Q: The target is a bacterial polymerase beta nucleotidyltransferase domain-containing protein: MPARLNSLICRLAELPYVDKIILFGSRARGDAQPRSDIDLAVFAPGATSQQWVQLVDLVQEAPTLLAIDLIWYEEAGEELKTKIRQEGKVLYDRSESGAESRKS

The starting nanobody, numbered sequentially along its chain: QVQLQESGGGLVQAGGSLKLSCTASGLTSSIKDMGWFRQIARKKREFVASINLRDGSTNYLDSVKGRFIISRDDAKNTLYLQMNSLKPEDTAVYYCAALLVDRSGGSGIAPVYWGQGTQVTVSS

Backbone model:
């Protein structure tokens, strides 16, 4: 993974409307070339249009050397959603991060 | 592709008013939402106001609510921001933004286009 992608994922995870971030495409499949784009799907079902604009602005200003192809999962068609589910690698999931479970 | 050009910025005394304009050209039929953001040097762009082009609903940053009014003229593809009761903390570069949605292929790409910005300076 590109060295600065992790810091971008952390910044996006701080946004309360972001539920999950999934890497898909060639980098998730393992057949990416060094200059391949980074395909990210963001699950943000409660995001307003202006919150999405804020998210895009953060991604565009990120100091990465590679192009990021950003997908708003809720706006994708079913064929693309299926591809993301089948080949995607979860980089962040709000339901799993920061949560502390009590022992029974 | 969408191109956005802002105008109407300038210097004004505190308590004064300015009206910003943003003219959209290109593939404007794909625009879902338009809005205004502002940026003080070395800070992130801050949301100011938005309008949904389908239903006309509006949203405002709390600190400008009641002072700023967003509106649009569909025939001219022009977005406006009427700024009243201006304060020195409103000083910033104001950017117009357009969010597009391509629904035909279900691509999930929702690109954002930005204008070049217009400076607003409010003197005390």
């Amino acid at each position: 993974m590109p060295a600065r992608l992790n810091s971008l994922i952390c910044r996006l995870a701080e946004l309360p409307y972001v539920d999950k971030i999934i890497l898909f495409g060639s980098r998730a499949r393992g057949d990416a070339q060094p200059r391949s784009d980074i395909d990210l799907a963001v699950f943000a079902p409660g995001a307003t249009s202006q919150q999405w604009v804020q998210l895009v602005d953060l991604v565009q200003e990120a100091p990465t050397l590679l192009a990021i192809d950003l997908i708003w999962y809720e706006e994708a068609g079913e064929e693309l959603k299926t591809k993301i589910r089948q080949e995607g690698k979860v980089l962040y999931d709000r339901s799993e991060s920061g949560a502390e479970s009590r022992k029974s | 592709q969408v191109q956005l050009q802002e105008s109407g910025g300038g210097l004004v005394q505190a308590g004064g008013s300015l009206k910003l304009s943003c003219t959209a050209s290109g593939l404007t039929s794909s625009i879902k939402d338009m809005g205004w953001f502002r940026q003080i040097a070395r800070k992130k762009r801050e949301f100011v106001a938005s309008i949904n082009l389908r239903d006309g609903s509006t949203n405002y940053l709390d600190s400008v609510k009641g002072r700023f009014i967003i509106s649009r003229d569909d025939a001219k593809n022009t977005l406006y921001l009427q700024m009243n009761s201006l304060k020195p903390e409103d000083t910033a570069v104001y950017y117009c933004a357009a969010l597009l949605v391509d629904r035909s292929g279900g691509s999930g790409i929702a690109p954002v286009y930005w204008g070049q910005g217009t400076q607003v300076t409010v003197s005390s």

Every structure and effect on binding discussed here is computed, not measured.

What does G106A do in the first trial?

A: Computed binding goes down. The binder's G106, in CDR3, makes a backbone-to-backbone hydrogen bond with target G77, and with alanine no reliable pose emerges. This close approach may need glycine's small size or flexibility. The starting design remains the template.

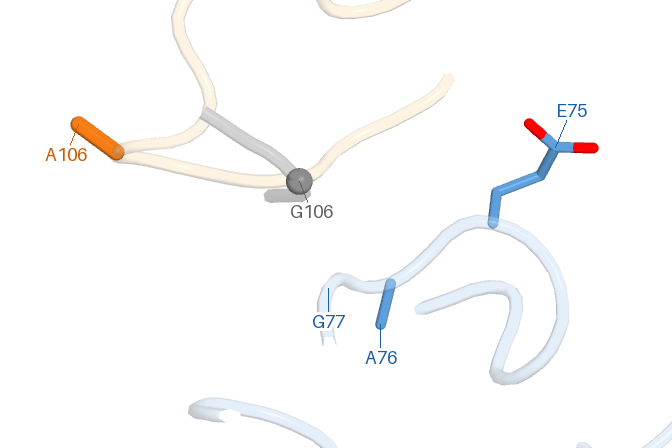
G106A laid onto the earlier pose near target E75, A76 and G77, with old side chains gray, new ones orange and target residues blue. The close-ups each come from a single predicted structure, whose polar contacts are dashed; the text counts only contacts that most of the models share.

Q: What about G35T + V101I + G108A + A110G?

A: The predicted effect is negative. In CDR3, position 108 trades its backbone hydrogen bond with target W72 for one with E75, position 110 loses its hold on W52, and position 101 stops brushing E75. New packing of binder I109 on W72 and E75, and a light touch from T35 in CDR1 on Q50, apparently fail to compensate. No single change can be blamed.

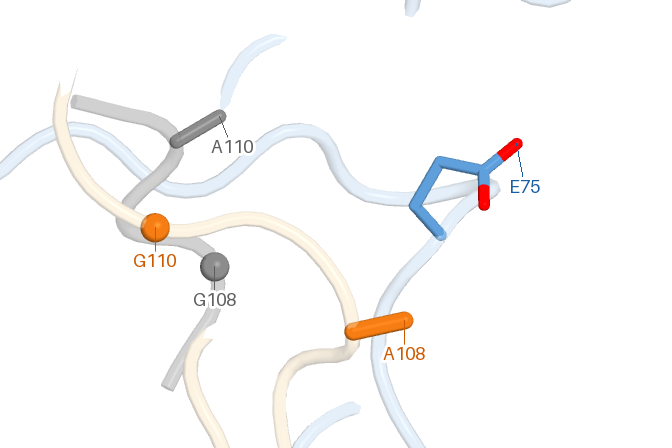
G108A and A110G near target E75, with the old binder laid onto the new pose.

Q: And D33L + G35P + G108A + I109V?

A: This is a large predicted loss, with no dependable pose. In the template, D33 of CDR1 hydrogen-bonds to target S49, G108 pairs with the backbone of W72, and I109 packs on I71. Leucine cannot make aspartate's side-chain bond and proline could distort the fold at 35, but their effects cannot be separated from the others.

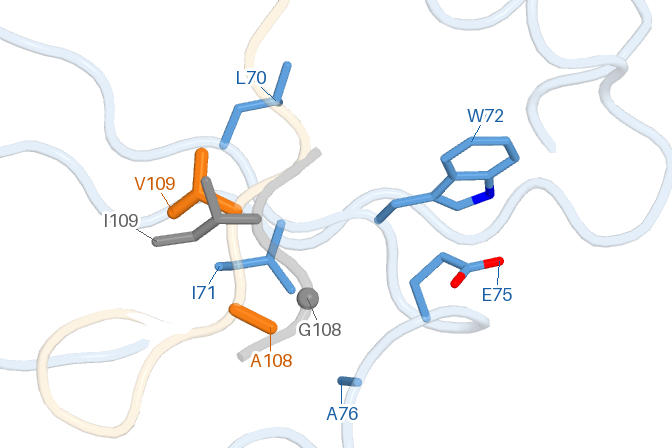
I109V and G108A laid onto the earlier pose near target L70, I71, W72, E75 and A76.

Q: How does G106R fare?

A: The modelled interface deteriorates. The backbone bond to target G77 disappears, and the arginine only grazes E79. Since both a small and a long side chain do worse here, glycine itself seems to matter.

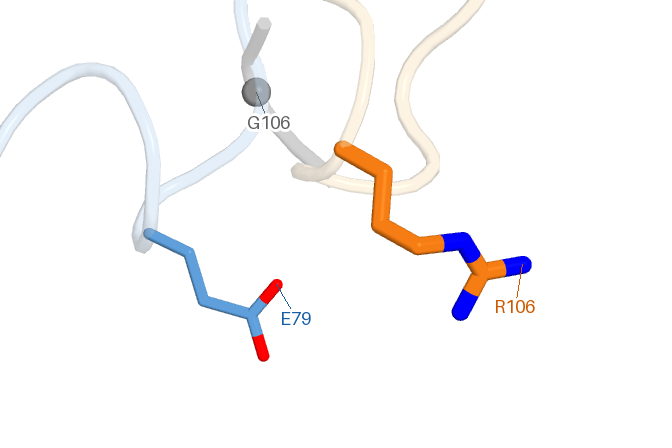
G106R near target E79, with the old binder laid onto the new pose.

Q: What happens with D33N?

A: Computed binding drops sharply, and the binder's placement becomes uncertain. D33 packs against target S49 as well as hydrogen-bonding to it. Asparagine is nearly the same shape, so the charge or the pair of accepting oxygens may be important.

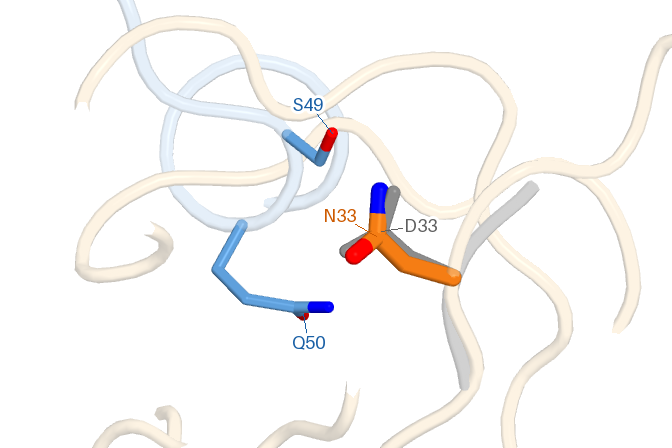
D33N laid onto the earlier pose near target S49 and Q50.

Q: And A110P?

A: The predicted effect is strongly negative, leaving no trustworthy pose. The binder's A110 rests on target W52 and hydrogen-bonds to it through its backbone. Proline has no amide hydrogen and restricts backbone angles, either of which could upset this stretch of CDR3.

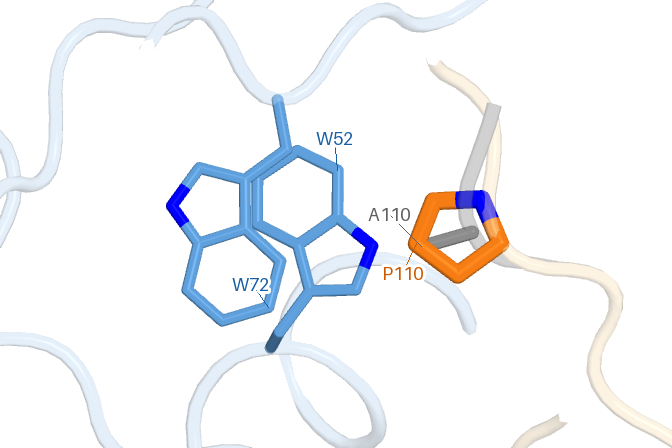
A110P beside target W52 and W72.

Q: What does I109R do?

A: It brings a predicted gain and becomes part of the template. Isoleucine packed on target I71, whereas arginine forms a salt bridge with D69, also in a strand. A long, positive side chain seems well suited to reaching that acidic residue.

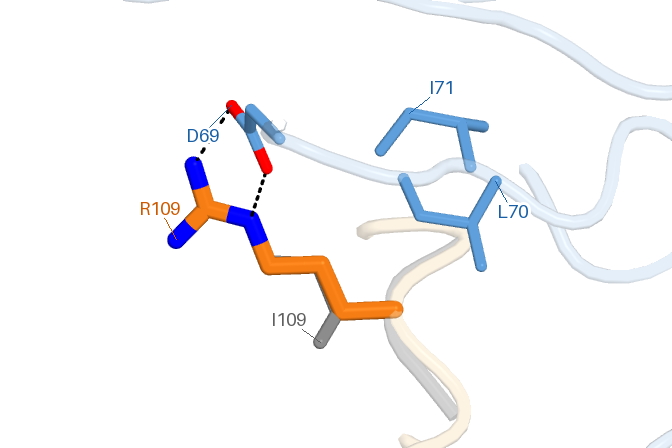
I109R beside target D69, L70 and I71.

Q: On that template, what about L99Y + R103Y + G106N + G108R?

A: The modelled interface deteriorates badly, and no convincing pose remains. These CDR3 changes enlarge L99, which packs on target S49, and replace the glycines bonded to G77 and W72, while R103 has no steady contact to lose. Given the earlier results at 106, G106N is a suspect, though not an isolated one.

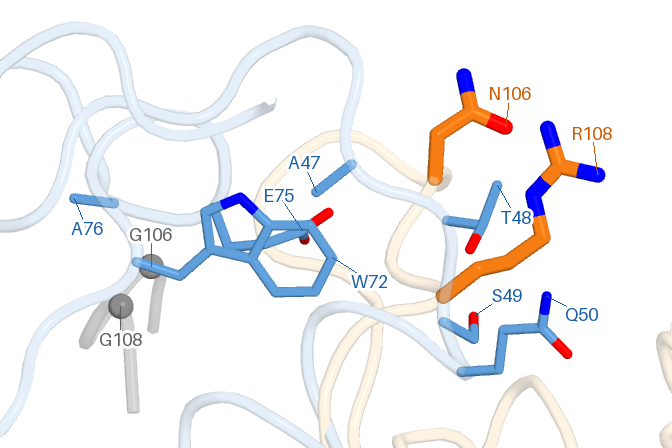
G108R and G106N laid onto the earlier pose near target A47 to Q50, W72, E75 and A76.

Q: And K32N + M34L + L53M + G108A?

A: Computed binding falls steeply, again without a reliable pose. The binder's K32, in CDR1, hydrogen-bonds to target S49, which a shorter asparagine may not reach, and G108 lies against the backbone of W72. Binder M34 and L53 have no steady target contact, so any effect from them is probably indirect.

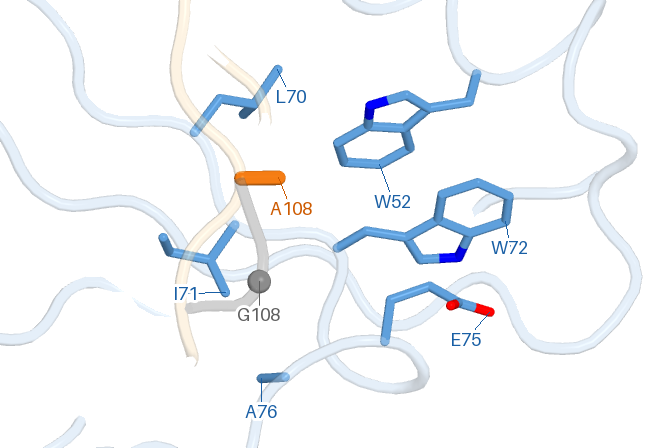
G108A beside target W52, L70, I71, W72, E75 and A76.

Q: How about D33E?

A: The result is a large predicted loss, with the pose unresolved. Glutamate keeps the charge but is one carbon longer. Together with D33N, this suggests that the contact with target S49 needs both aspartate's chemistry and its reach.

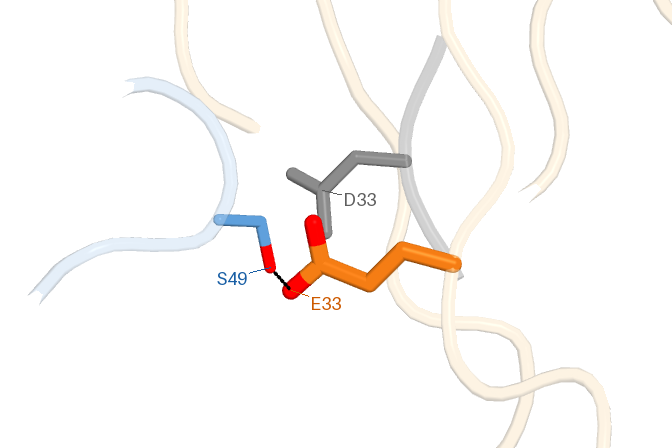
D33E beside target S49.

Q: What does G108A do by itself?

A: The predicted effect is strongly negative. Alanine packs on target A76 and binder K32 gains a salt bridge with E75, but the backbone bond from 108 to W72 is gone. In this template, the added methyl group seems to push the loop off the target's strand.

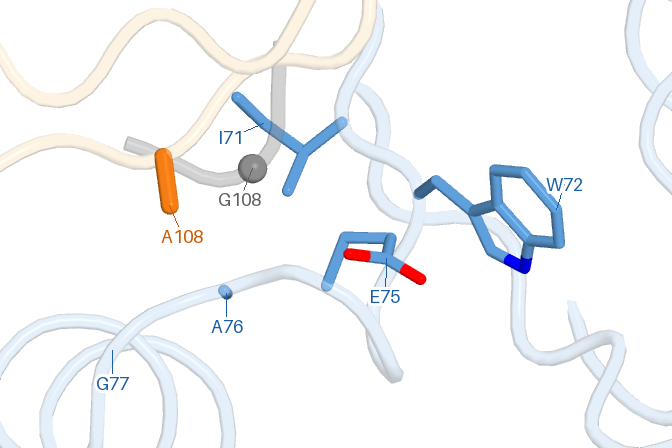
G108A beside target I71, W72, E75, A76 and G77.

Q: And K32R + L99F + S107G + R109V?

A: Computed binding goes far down, and no pose is credible. Valine cannot keep R109's salt bridge with target D69, and both K32 and L99 grow bulkier next to S49. S107 only brushes I71, E75, A76 and L80, though glycine there could loosen the loop. Any of these might contribute.

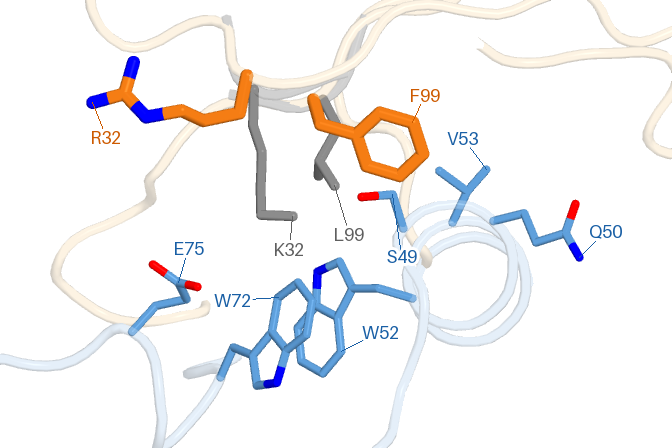
K32R and L99F laid onto the earlier pose near target S49, Q50, W52, V53, W72 and E75.

Q: What comes of P111R?

A: The modelled interface improves greatly, and this becomes the template. The CDR3 proline had no steady contact, while arginine packs on target Q60 and hydrogen-bonds to it. Other contacts rearrange: binder K32 and L99 now pack on W72, and L99 on V53 too, while A110 leaves W52 and framework R45 loses its salt bridge with D57. The gain could come from the new side chain or from freeing the backbone of proline.

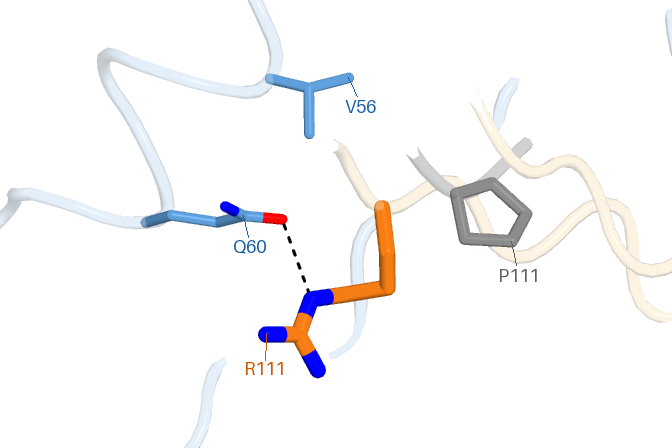
P111R beside target V56 and Q60.

Q: From there, what about V112R?

A: It gives a large predicted loss. The CDR3 valine packs on target V53 and V56 and makes a backbone hydrogen bond to Q60. Arginine keeps the packing and adds a salt bridge with D57, but the bond to Q60 goes. Despite some new contacts elsewhere, binder K32 also loses S49 and W72, and F37 loses V53. A long, charged residue probably fits this hydrophobic helix face poorly.

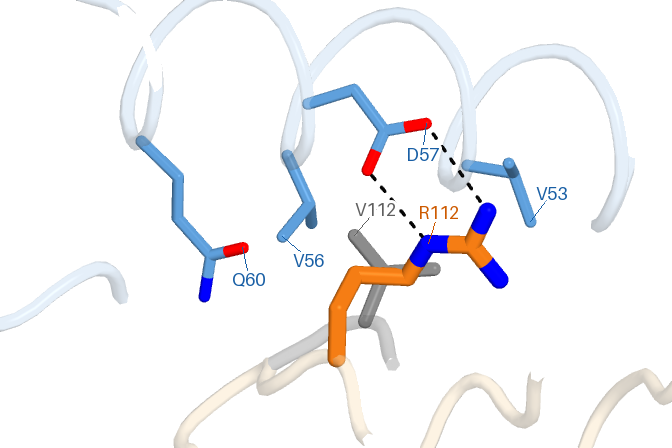
V112R beside target V53, V56, D57 and Q60.

Q: And G108R?

A: Computed binding goes down, and the pose shifts. Arginine forms a salt bridge with target E75 and hydrogen bonds to the backbone from E75 to G77, but the pairing with W72 is lost. Binder K32 leaves S49 and W72 for E75, L99 leaves V53, and K44 comes close to the like-charged target R11. The new polar contacts apparently do not repay the displacement.

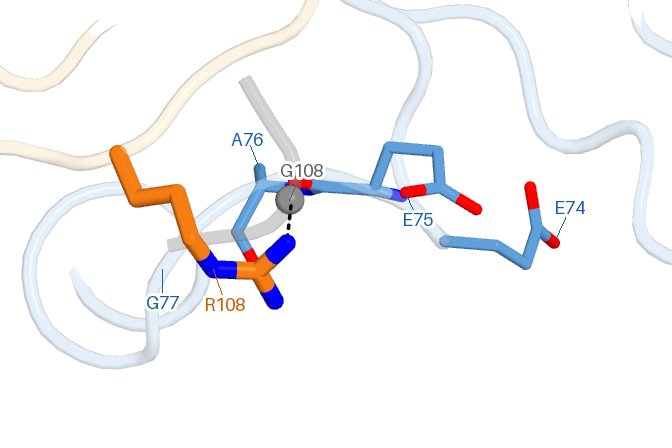
G108R near target E74 to G77, with the old binder laid onto the new pose.

Q: What about G106I + S107L + G108I + R109Q?

A: The predicted effect is heavily negative, with no settled pose. Bulky hydrophobic residues fill the stretch where the binder's backbone meets target G77 and W72, and glutamine cannot form the salt bridge with D69. Crowding and lost charge are both plausible causes.

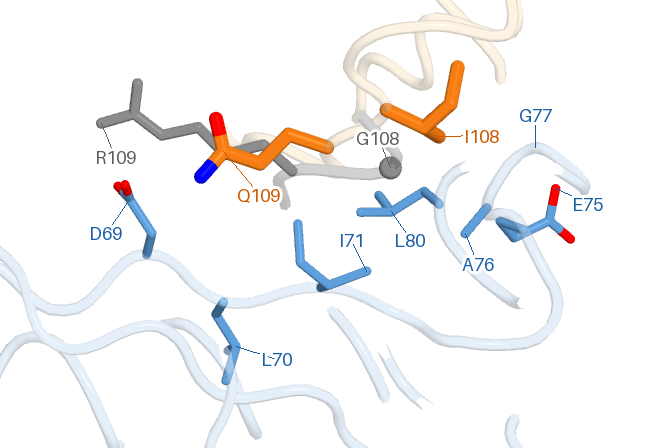
G108I and R109Q beside target D69 to I71, E75 to G77, and L80.

Q: How does R111S fare?

A: Computed binding is essentially unchanged, and the template keeps R111. Serine gives up the hydrogen bond to target Q60 and only skims V56 and Q60, while binder A110 gains packing on W72. This suggests the earlier gain owed more to removing proline than to adding arginine.

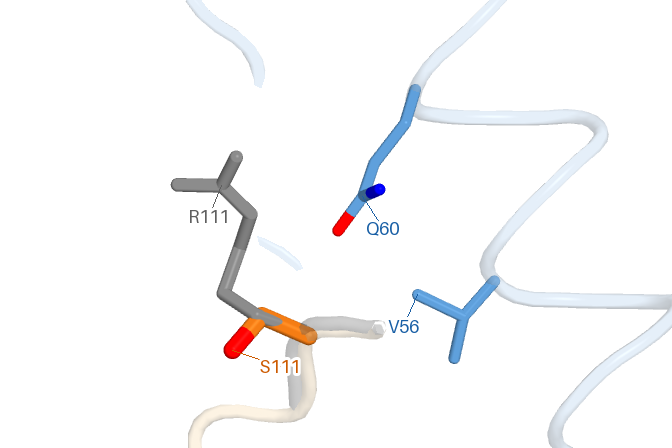
R111S beside target V56 and Q60.

Q: And V112A?

A: The modelled interface deteriorates. Alanine keeps the backbone bond to target Q60 and the packing on V56 but no longer reaches V53, although binder A110 picks up W52. Valine appears to be the right size to span both target valines.

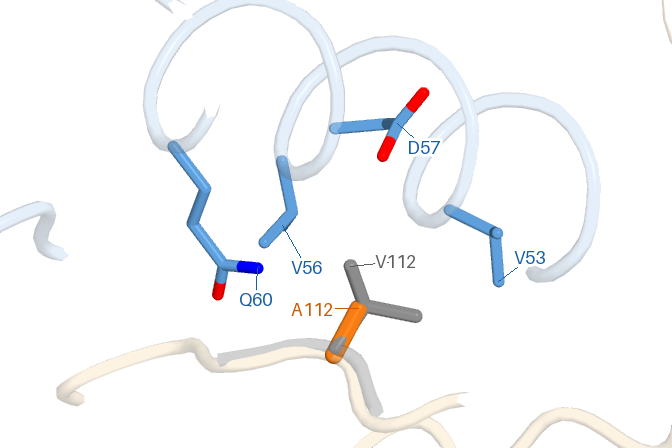
V112A beside target V53, V56, D57 and Q60.

Q: What does S57R + L100E + G108A + A110V do?

A: The predicted effect is positive, and all four changes enter the template. V110 keeps that position's backbone bond with target L70 and adds packing on W52, V56, L70 and W72, although binder L99 loses W72. A108 now retains the backbone bond with W72 while packing on W72, E75 and A76. Binder positions 57, in CDR2, and 100, in CDR3, make no steady contact before or after.

Valine filling a hydrophobic patch is an attractive explanation, but no variant isolates it. G108A alone was a large predicted loss in an earlier template, so its effect probably depends on its neighbours.

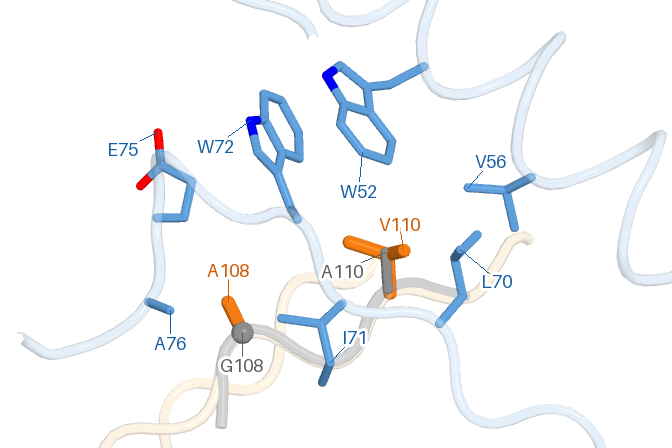
G108A and A110V beside target W52, V56, L70, I71, W72, E75 and A76.

Q: Which design is best overall?

A: That one, carrying S57R + L100E + G108A + I109R + A110V + P111R. Its computed binding is far above the starting design's, and its interface is predicted with confidence. Its sequence is: QVQLQESGGGLVQAGGSLKLSCTASGLTSSIKDMGWFRQIARKKREFVASINLRDGRTNYLDSVKGRFIISRDDAKNTLYLQMNSLKPEDTAVYYCAALEVDRSGGSARVRVYWGQGTQVTVSS

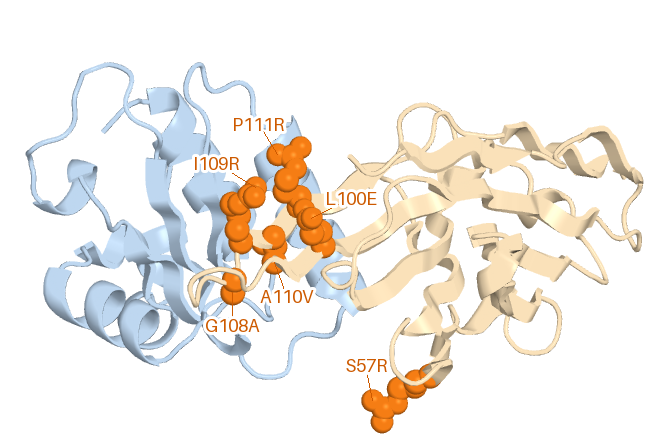
The whole final complex, with the target pale blue, the binder pale orange and side chains that differ from the start as orange spheres.

Q: What does this target want from a binder?

A: The predictions favor a CDR3 that pairs its backbone with the target's: G106 with G77, position 108 with W72, and position 110 with L70. That means glycine at 106 and a small residue at 108, where alanine succeeds only alongside other changes.

They also favor compact hydrophobic side chains, with V110 against target W52, V56, L70 and W72, and V112 across V53 and V56. Binder L99 and framework F37, F47 and W114 cover the helix from S49 to D57. Target S49 is best met by aspartate at 33, with K32 beside it.

Positive charge can suit the acidic rim. Arginine at 109 brings a predicted gain when it reaches target D69, though that bridge is not among the final design's contacts, where binder R103 pairs with E75. Position 111 accepts arginine or serine.

The things to avoid are proline at 110 or 111, even conservative replacements of D33, bulk at 106 or 108, and shrinking or charging V112. In these models, a new salt bridge does not make up for lost backbone hydrogen bonds and disturbed packing.